# Mutating a nanobody against a plasmid stabilization protein

The target was a plasmid stabilization protein from Sphingomonadales.

Target sequence: MGYRIVVTPEARDQLDAIYDYIAYAATPDIARQFTDGIVDRLAMLTDYPRTGSPRHDLRPGLRTLAYRRRVTIAFMVEEAAVVVIGFYYGGQDFETMLRDEQS

Starting nanobody, numbered sequentially along the chain: DVQLVESGGGLVQPGGSLRLSCAASGFIFRLNTMGWFRQAPGKEREFIGAIDGINGQTFYAISEKGRFTISRDNSKNTLYLQMNSLRPEDTAVYYCAKLYGYNVDSESDYDYWGQGTLVTVSS

The predicted pose of the binder on its target:
């Protein structure tokens, strides 16, 4: 029995925004393929929750995982669940935004 | 823009079956939990059940256990409600909804709603 995947409302909004950006910059089909790939990667956390890099420097218990060097997936591993708290495109803003989400 | 459009409602005899559809657009369907609610005349909107997108888990109101089945087709961005053994008490407007919060059975945790489809169960 693997971990349950929980995606916060804020994270869902962030991935919607990434979809919209790629659909504008390229095509809706490319955006869908890209975001489908992210959702597939989230499903793998069911069995491999301790993947990626620990980032306790940003928030206790935080882990990050890069997707295709374009998106940072931020998540926390709880007793029976992996909680995805954010998706950050481009990478640079995620450190500031993760500290802001603690409040 | 998020859009949810229910279809498949109509008149059905007691004991009959009906399948409702909800076509979704404007958001990443696979990522989002979707719910079904209904509202009979003069009553509060009532939770029927929900299905999440990533885990595939279904949740049902106790009162609807065994008669209704929720499913989704992520390739068509469509949510379904299969209703069997229908009774006059099932007469209501049926709504699909997109979960925003965490509580699948709380109406206030859903941020977008369809316009509804009427199901009438009568002889």
């Amino acid at each position: 029995m693997g971990y349950r995947i929980v995606v916060t409302p804020e994270a869902r909004d962030q991935l919607d925004a990434i979809y919209d950006y790629i659909a504008y910059a390229a095509t809706p089909d490319i955006a869908r393929q890209f975001t489908d790939g992210i959702v597939d990667r989230l499903a793998m956390l069911t069995d491999y929750p301790r993947t990626g890099s620990p980032r306790h420097d940003l928030r206790p218990g935080l882990r990050t995982l890069a997707y295709r060097r374009r998106v940072t997936i931020a998540f926390m591993v709880e007793e029976a669940a992996v909680v995805v708290i954010g998706f950050y495109y481009g990478g640079q803003d995620f450190e500031t935004m993760l500290r802001d989400e603690q409040s | 823009d998020v859009q949810l459009v229910e279809s498949g409602g109509g008149l059905v005899q007691p004991g009959g079956s009906l399948r409702l559809s909800c076509a979704a657009s404007g958001f990443i369907f696979r990522l989002n939990t979707m719910g079904w609610f209904r509202q009979a005349p003069g009553k509060e909107r009532e939770f029927i059940g929900a299905i999440d997108g990533i885990n595939g888990q279904t949740f049902y109101a106790i009162s609807e256990k065994g008669r209704f089945t929720i499913s989704r087709d992520n390739s068509k961005n469509t949510l379904y409600l299969q209703m069997n053994s229908l009774r006059p008490e099932d007469t209501a407007v049926y709504y699909c909804a997109k979960l925003y919060g965490y509580n699948v059975d709380s109406e206030s945790d859903y941020d977008y709603w369809g316009q509804g489809t009427l199901v009438t169960v009568s002889s």

All structures and outcomes here were predicted by computer, and none was measured.

## Round 1: Arginine in place of Ile28

Ile28, in the binder's CDR1 loop, lay against target Leu15, Tyr19 and Thr35, with a backbone hydrogen bond to Asp16. Arginine here was predicted to be severely damaging. No reliable binding arrangement emerged, perhaps because a long, charged side chain suited this largely hydrophobic patch poorly. The starting design remained the current lead.

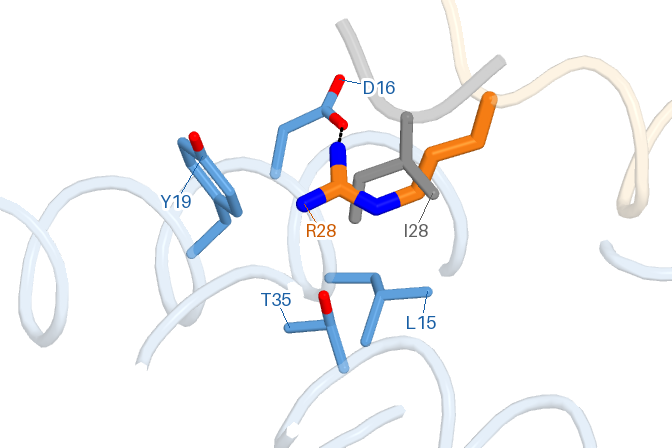
Arginine (orange) in place of binder Ile28 (gray), with target Leu15, Asp16, Tyr19 and Thr35 (blue). The close-ups each come from a single predicted structure, whose polar contacts are dashed; a bond that most other predictions lack is treated as absent in the text.

## Round 2: Arginine in place of Tyr100

In CDR3, binder Tyr100 rested on target Pro9 and made a backbone hydrogen bond to Arg12. With arginine, predicted binding improved, and the mutation was kept. Both contacts survived, and a new salt bridge to target Asp13 probably supplied the gain.

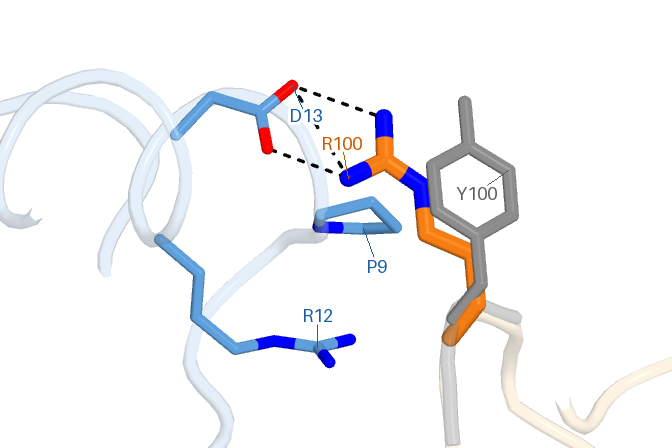
Arginine in place of binder Tyr100, with target Pro9, Arg12 and Asp13.

## Round 3: Serine in place of Asn32

Binder Asn32, in CDR1, hydrogen-bonded to target Arg12. Serine was expected to reduce affinity sharply and was discarded. Probably too short to reach, it found no consistent partner. Hydrogen bonds from binder Gln57 and Arg100 to target Arg4 and Arg12, respectively, also disappeared.

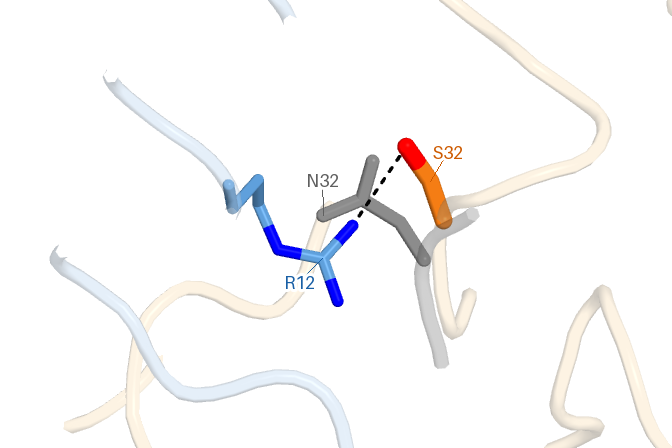
Serine in place of binder Asn32, with target Arg12.

## Round 4: Glutamate in place of Gly101 and arginine in place of Tyr102

In the binder's CDR3, Gly101 grazed target Arg12, while Tyr102 lay against target Val6 and Pro9. The double mutation was predicted to be advantageous and became the current lead.

Glu101 only brushed target Pro9. Arg102 retained the contact with target Val6, adding a backbone hydrogen bond to Arg4 and a salt bridge to Glu78. These plausibly outweighed losses elsewhere, including binder Arg100's bridge to target Asp13, but this round could not separate the two mutations.

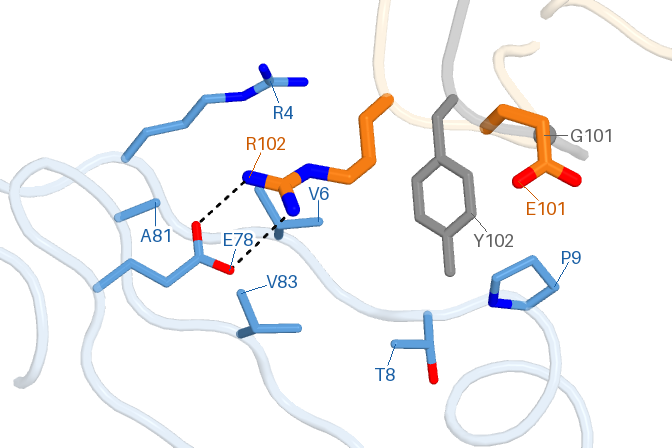
Glutamate and arginine in place of binder Gly101 and Tyr102, with target Arg4, Val6, Pro9 and Glu78.

## Round 5: Arginine in place of Gln57

Binder Gln57, in CDR2, now only skimmed target Tyr3 and Arg4. Arginine greatly reduced predicted binding and was dropped. Repulsion from target Arg4 was a possible cause, though the modelled complex was too uncertain to show it.

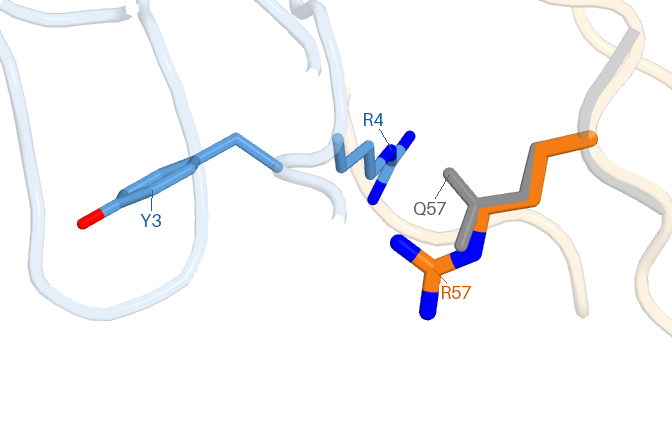
Arginine in place of binder Gln57, overlaid on the earlier design's pose, with target Tyr3 and Arg4.

## Round 6: Leucine in place of Ile28 and glutamate in place of Asn32

In the binder's CDR1, Ile28 touched target Leu15 and Thr35, and Asn32 hydrogen-bonded to target Arg12. The pair was expected to reduce affinity and was not kept. Glu32 formed a salt bridge with target Arg12, but Leu28 lost target Thr35, and binder Arg100 came near the like-charged Arg12. Poorer packing or repulsion may have outweighed the bridge; neither mutation could be blamed alone.

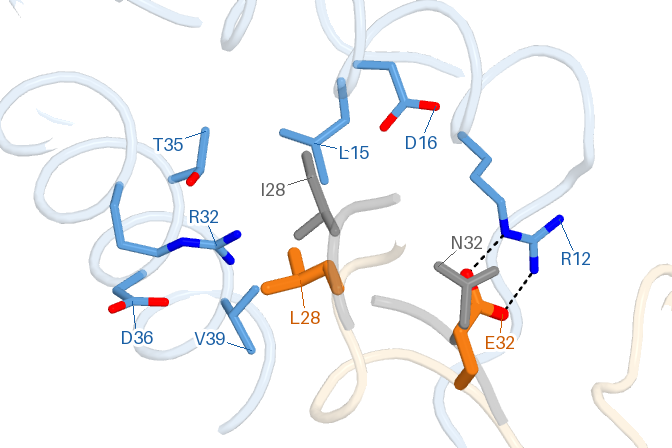
Leucine and glutamate in place of binder Ile28 and Asn32, with target Arg12, Leu15, Asp16 and Thr35.

## Round 7: Tyrosine in place of Asn55

Binder Asn55, in CDR2, hydrogen-bonded to target Thr46 and the backbone of Tyr3. Tyrosine was predicted to be damaging, so asparagine stayed. The new residue still bonded to Thr46, and it both touched target Ile5 and bonded to its backbone. However, binder Ile54 lost target Val39, Leu42 and Ala43, suggesting that the ring displaced its neighbor.

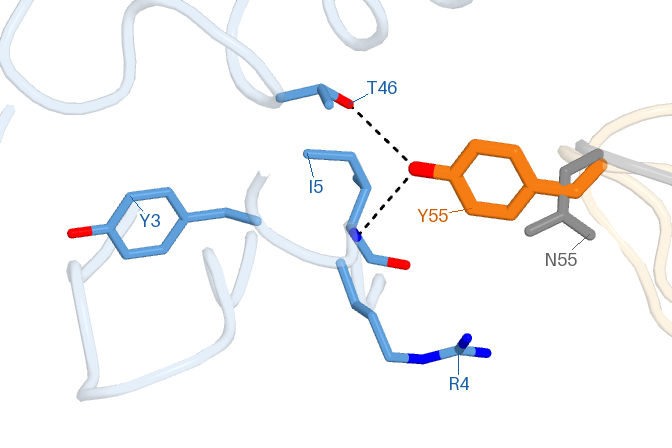
Tyrosine in place of binder Asn55, with the old binder overlaid on the new pose beside target Tyr3, Arg4, Ile5 and Thr46.

## Round 8: Leucine in place of Ile54

Binder Ile54, in CDR2, nestled among target Ile5, Val39, Leu42 and Ala43. Predicted binding was much reduced with leucine, which was rejected. Of those partners only Ile5 remained, and binder Asn55 lost its hydrogen bonds. Leucine is similarly hydrophobic but branches farther from the backbone, so shape probably mattered here.

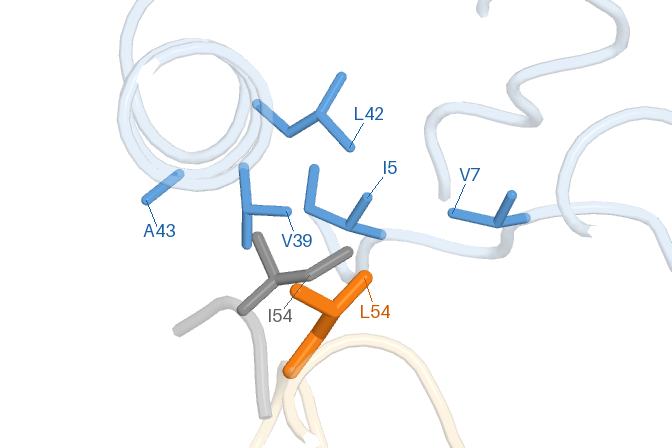
Leucine in place of binder Ile54, with target Ile5, Val7, Val39, Leu42 and Ala43.

## Round 9: Isoleucine in place of Arg102

From CDR3, binder Arg102 engaged target Arg4, Val6 and Glu78. Isoleucine was expected to reduce affinity, and the current lead stood. Shorter and uncharged, it made no lasting target contact, suggesting that this position benefited from reach and positive charge.

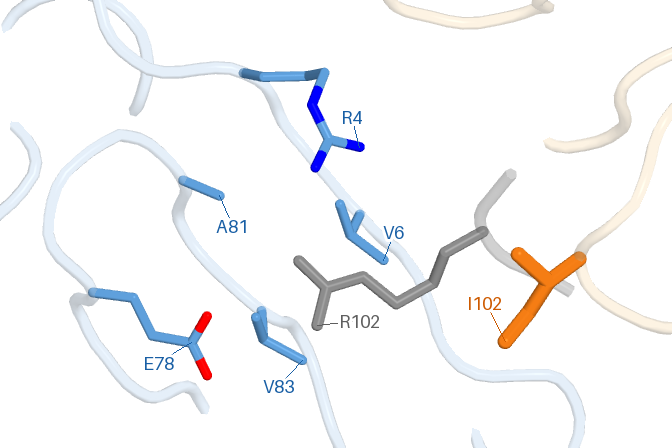
Isoleucine in place of binder Arg102, with target Arg4, Val6 and Glu78.

## Round 10: Phenylalanine in place of Asn55

Binder Asn55 linked CDR2 to target Tyr3 and Thr46 through hydrogen bonds. Phenylalanine was predicted to be highly damaging and was set aside. It leaned on target Ile5 and Thr46 without hydrogen bonding, while binder Ile54 lost target Val39 and Leu42. A ring again seemed to disturb its neighbor, and lacking tyrosine's hydroxyl may have deepened the cost.

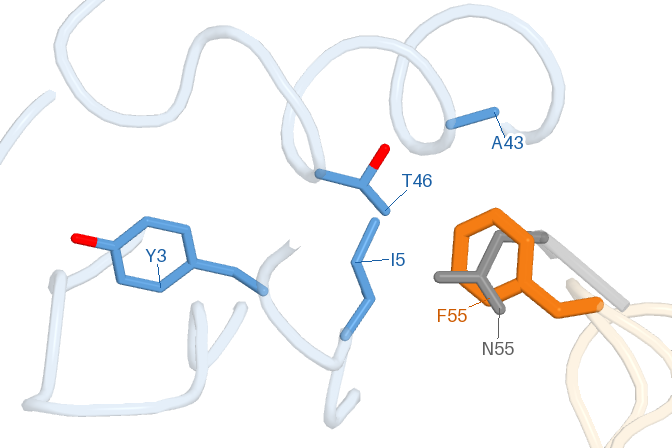
Phenylalanine in place of binder Asn55, with target Tyr3, Ile5, Ala43 and Thr46.

## Round 11: Tryptophan in place of Arg30

Binder Arg30, in CDR1, formed salt bridges with Asp36 and Asp40 on a target helix and touched Val39. Tryptophan reduced predicted binding steeply and was not retained. It kept only the Val39 contact, and binder Asn55 lost its hydrogen bonds. A neutral ring presumably could not replace a positive charge beside the aspartates.

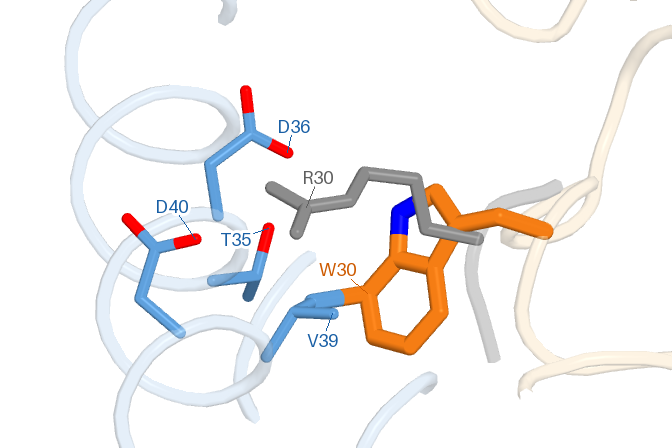
Tryptophan in place of binder Arg30, with target Thr35, Asp36, Val39 and Asp40.

## Round 12: Phenylalanine in place of Ile28 and glutamate in place of Phe59

Binder Ile28 contacted target Leu15 and Thr35, while Phe59, in CDR2, rested against target Arg4. Together the mutations were expected to reduce affinity greatly, and both were dropped. Phe28 added contact with target Val39, but Glu59 found no stable partner, despite a charge complementary to Arg4. Either extra bulk at position 28 or lost aromatic packing at 59 could have been responsible.

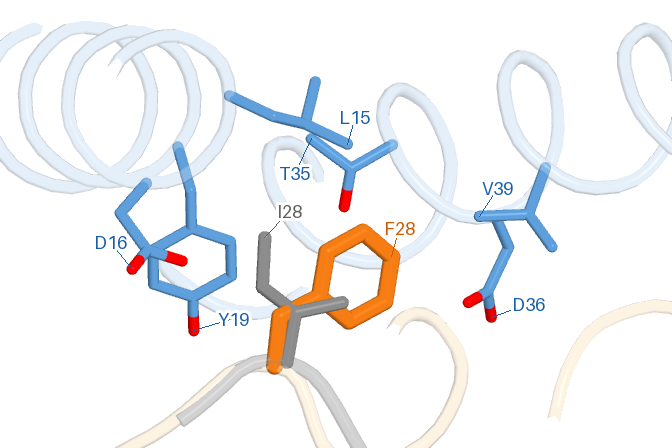
Phenylalanine in place of binder Ile28, with target Leu15, Tyr19, Thr35 and Val39.

## Round 13: Histidine in place of Leu31

Binder Leu31, in CDR1, sat against target Val7, Arg12 and Leu15. Histidine was expected to enhance affinity and joined the current lead. It touched target Leu15 and Thr35, hydrogen-bonded to Asp16 and made a backbone hydrogen bond to Arg12. Binder Ile28 shifted onto target Asp16 and Tyr19. A ring able to both pack and hydrogen-bond probably suited this boundary between hydrophobic and charged residues.

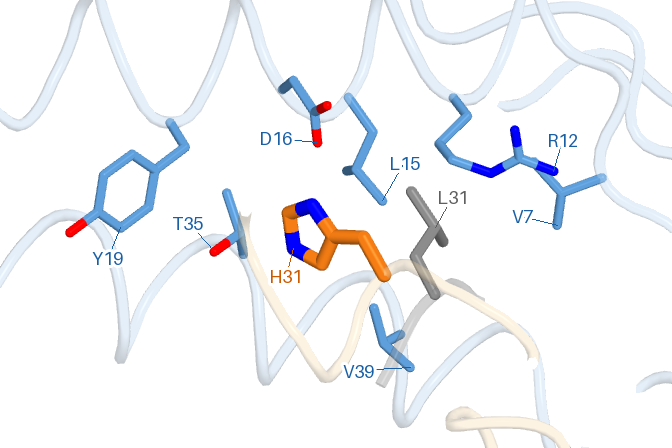
Histidine in place of binder Leu31, with target Val7, Arg12, Leu15, Asp16 and Thr35.

## Round 14: Leucine in place of His31 and glycine in place of Glu101

Binder His31 engaged target Arg12, Leu15, Asp16 and Thr35, whereas Glu101 scarcely reached target Pro9. Restoring both starting residues was predicted to be severely damaging, so neither reversal was kept. Leu31 resumed its earlier packing without histidine's hydrogen bonds, and Gly101 grazed target Arg12. The loss seemed larger than the previous round's gain, hinting that Glu101 helped in a way its contacts did not explain.

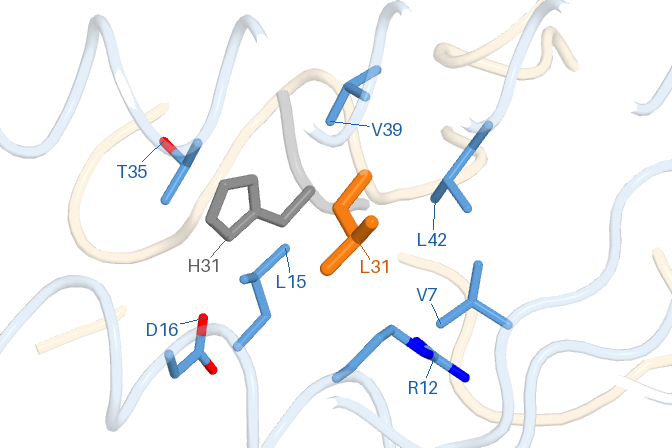
Leucine in place of binder His31, with target Val7, Arg12, Leu15, Asp16 and Thr35.

## Round 15: Phenylalanine in place of Arg30

Binder Arg30 still paired with target Asp36 and Asp40 and touched Val39. With phenylalanine, predicted binding was greatly reduced, and arginine stayed. The ring spread across target Arg32, Thr35, Asp36 and Val39, but, as with tryptophan, packing apparently could not repay the lost salt bridges.

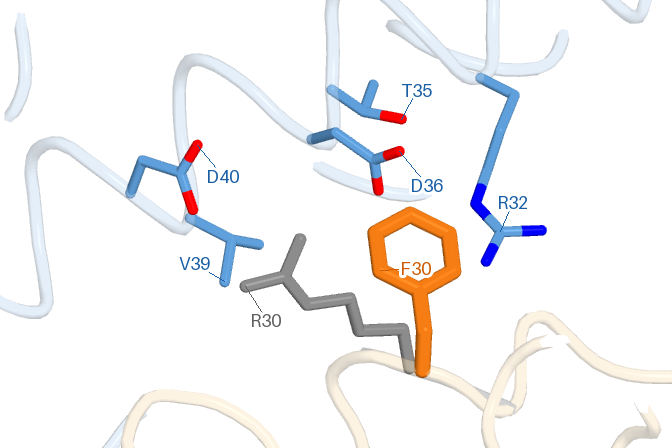
Phenylalanine in place of binder Arg30, with target Arg32, Thr35, Asp36, Val39 and Asp40.

## Round 16: Methionine in place of Gly53

Binder Gly53, in CDR2, made only glancing contact with target Val39. Methionine was predicted to be damaging and was discarded. It gained no persistent partner, and the contacts did not explain the result. The loop may have needed glycine's small size or backbone freedom.

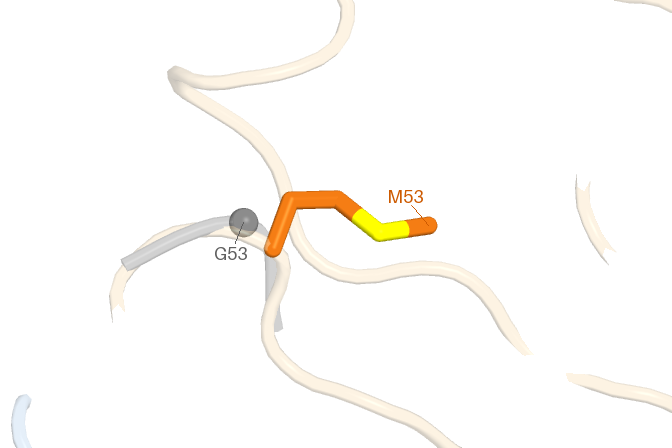
Methionine in place of binder Gly53, with no target residue near enough to draw.

## Round 17: Methionine in place of Ile54 and glutamate in place of Val104

Binder Ile54 fitted against target Ile5, Val39, Leu42 and Ala43, while Val104, in CDR3, lightly brushed target Arg4. The pair was expected to reduce affinity drastically and was rejected. The binder could not be placed reliably. Disturbed packing at position 54 would agree with round 8, but Glu104 could also have contributed.

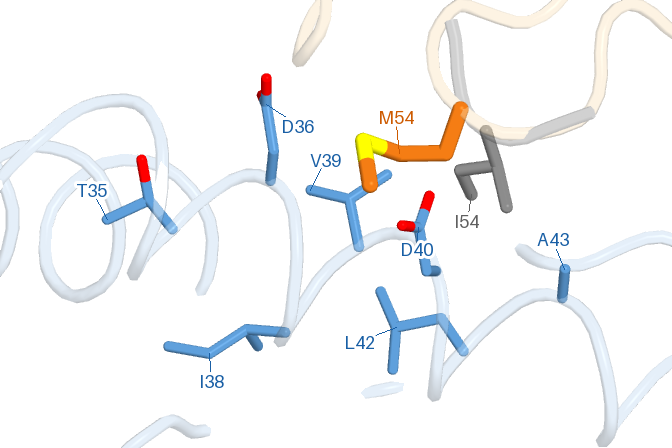
Methionine in place of binder Ile54, overlaid on the earlier design's pose, with target Val39, Leu42 and Ala43.

## Round 18: Tyrosine in place of Arg102

Binder Arg102 touched target Val6, with a backbone hydrogen bond to Arg4 and a salt bridge to Glu78. Returning to tyrosine reduced predicted binding, so arginine remained. Tyrosine preserved the Arg4 and Val6 contacts and added target Thr8 and Pro9, but lost Glu78. With binder Glu101 unchanged, this isolated a benefit of arginine, probably its salt bridge.

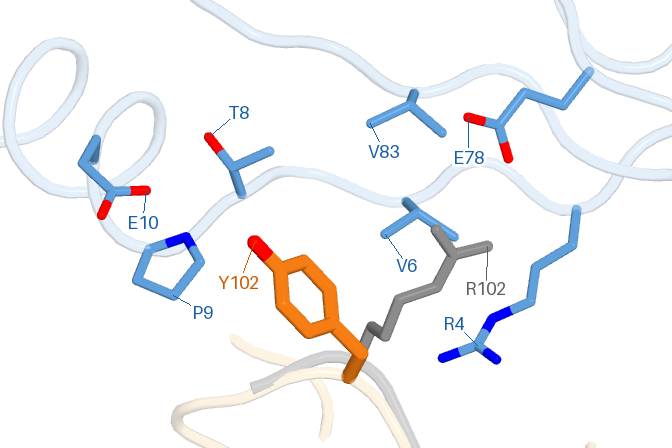
Tyrosine in place of binder Arg102, with target Arg4, Val6, Thr8, Pro9 and Glu78.

## The final design

The best design emerged in round 13, carrying histidine in place of Leu31, arginine in place of Tyr100, glutamate in place of Gly101 and arginine in place of Tyr102. Its predicted binding was greatly improved over the start, and its interface was modelled with confidence.

Final sequence: DVQLVESGGGLVQPGGSLRLSCAASGFIFRHNTMGWFRQAPGKEREFIGAIDGINGQTFYAISEKGRFTISRDNSKNTLYLQMNSLRPEDTAVYYCAKLRERNVDSESDYDYWGQGTLVTVSS

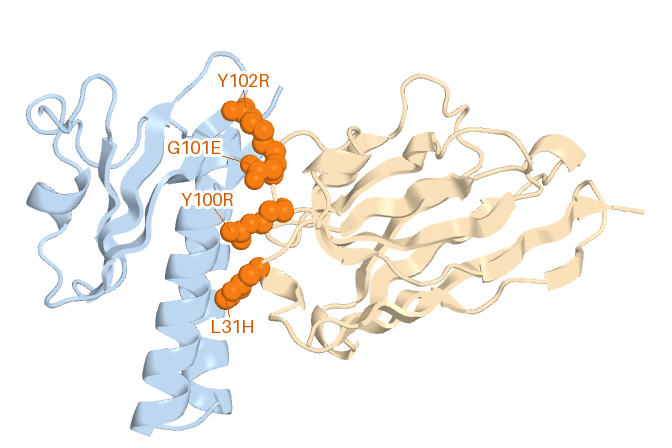
The final complex, with the target pale blue, the binder pale orange and side chains that differ from the start as orange spheres.

## What this target wanted from a binder

The predictions favored arginines facing the target's acidic residues: binder Arg30 at Asp36 and Asp40, Arg100 at Asp13, and Arg102 at Glu78. The Asp13 bridge came and went between models, making it the least certain. They also favored isoleucine at binder position 54 for the hydrophobic patch around target Val39 and Leu42, and hydrogen-bonding side chains at binder His31, Asn32 and Asn55 for target Asp16, Arg12 and Thr46, respectively. Binder Ile28 and Phe59 added packing, although Phe59 was never changed alone.

The changes to avoid in the binder, according to the predictions, were aromatic rings at 30 or 55, arginine at 28 or 57, serine at 32, methionine at 53, uncharged replacements at 102, and even leucine at 54. Positive charge appeared to help where an acidic partner lay within reach, and extra packing did not make up for giving that partner up.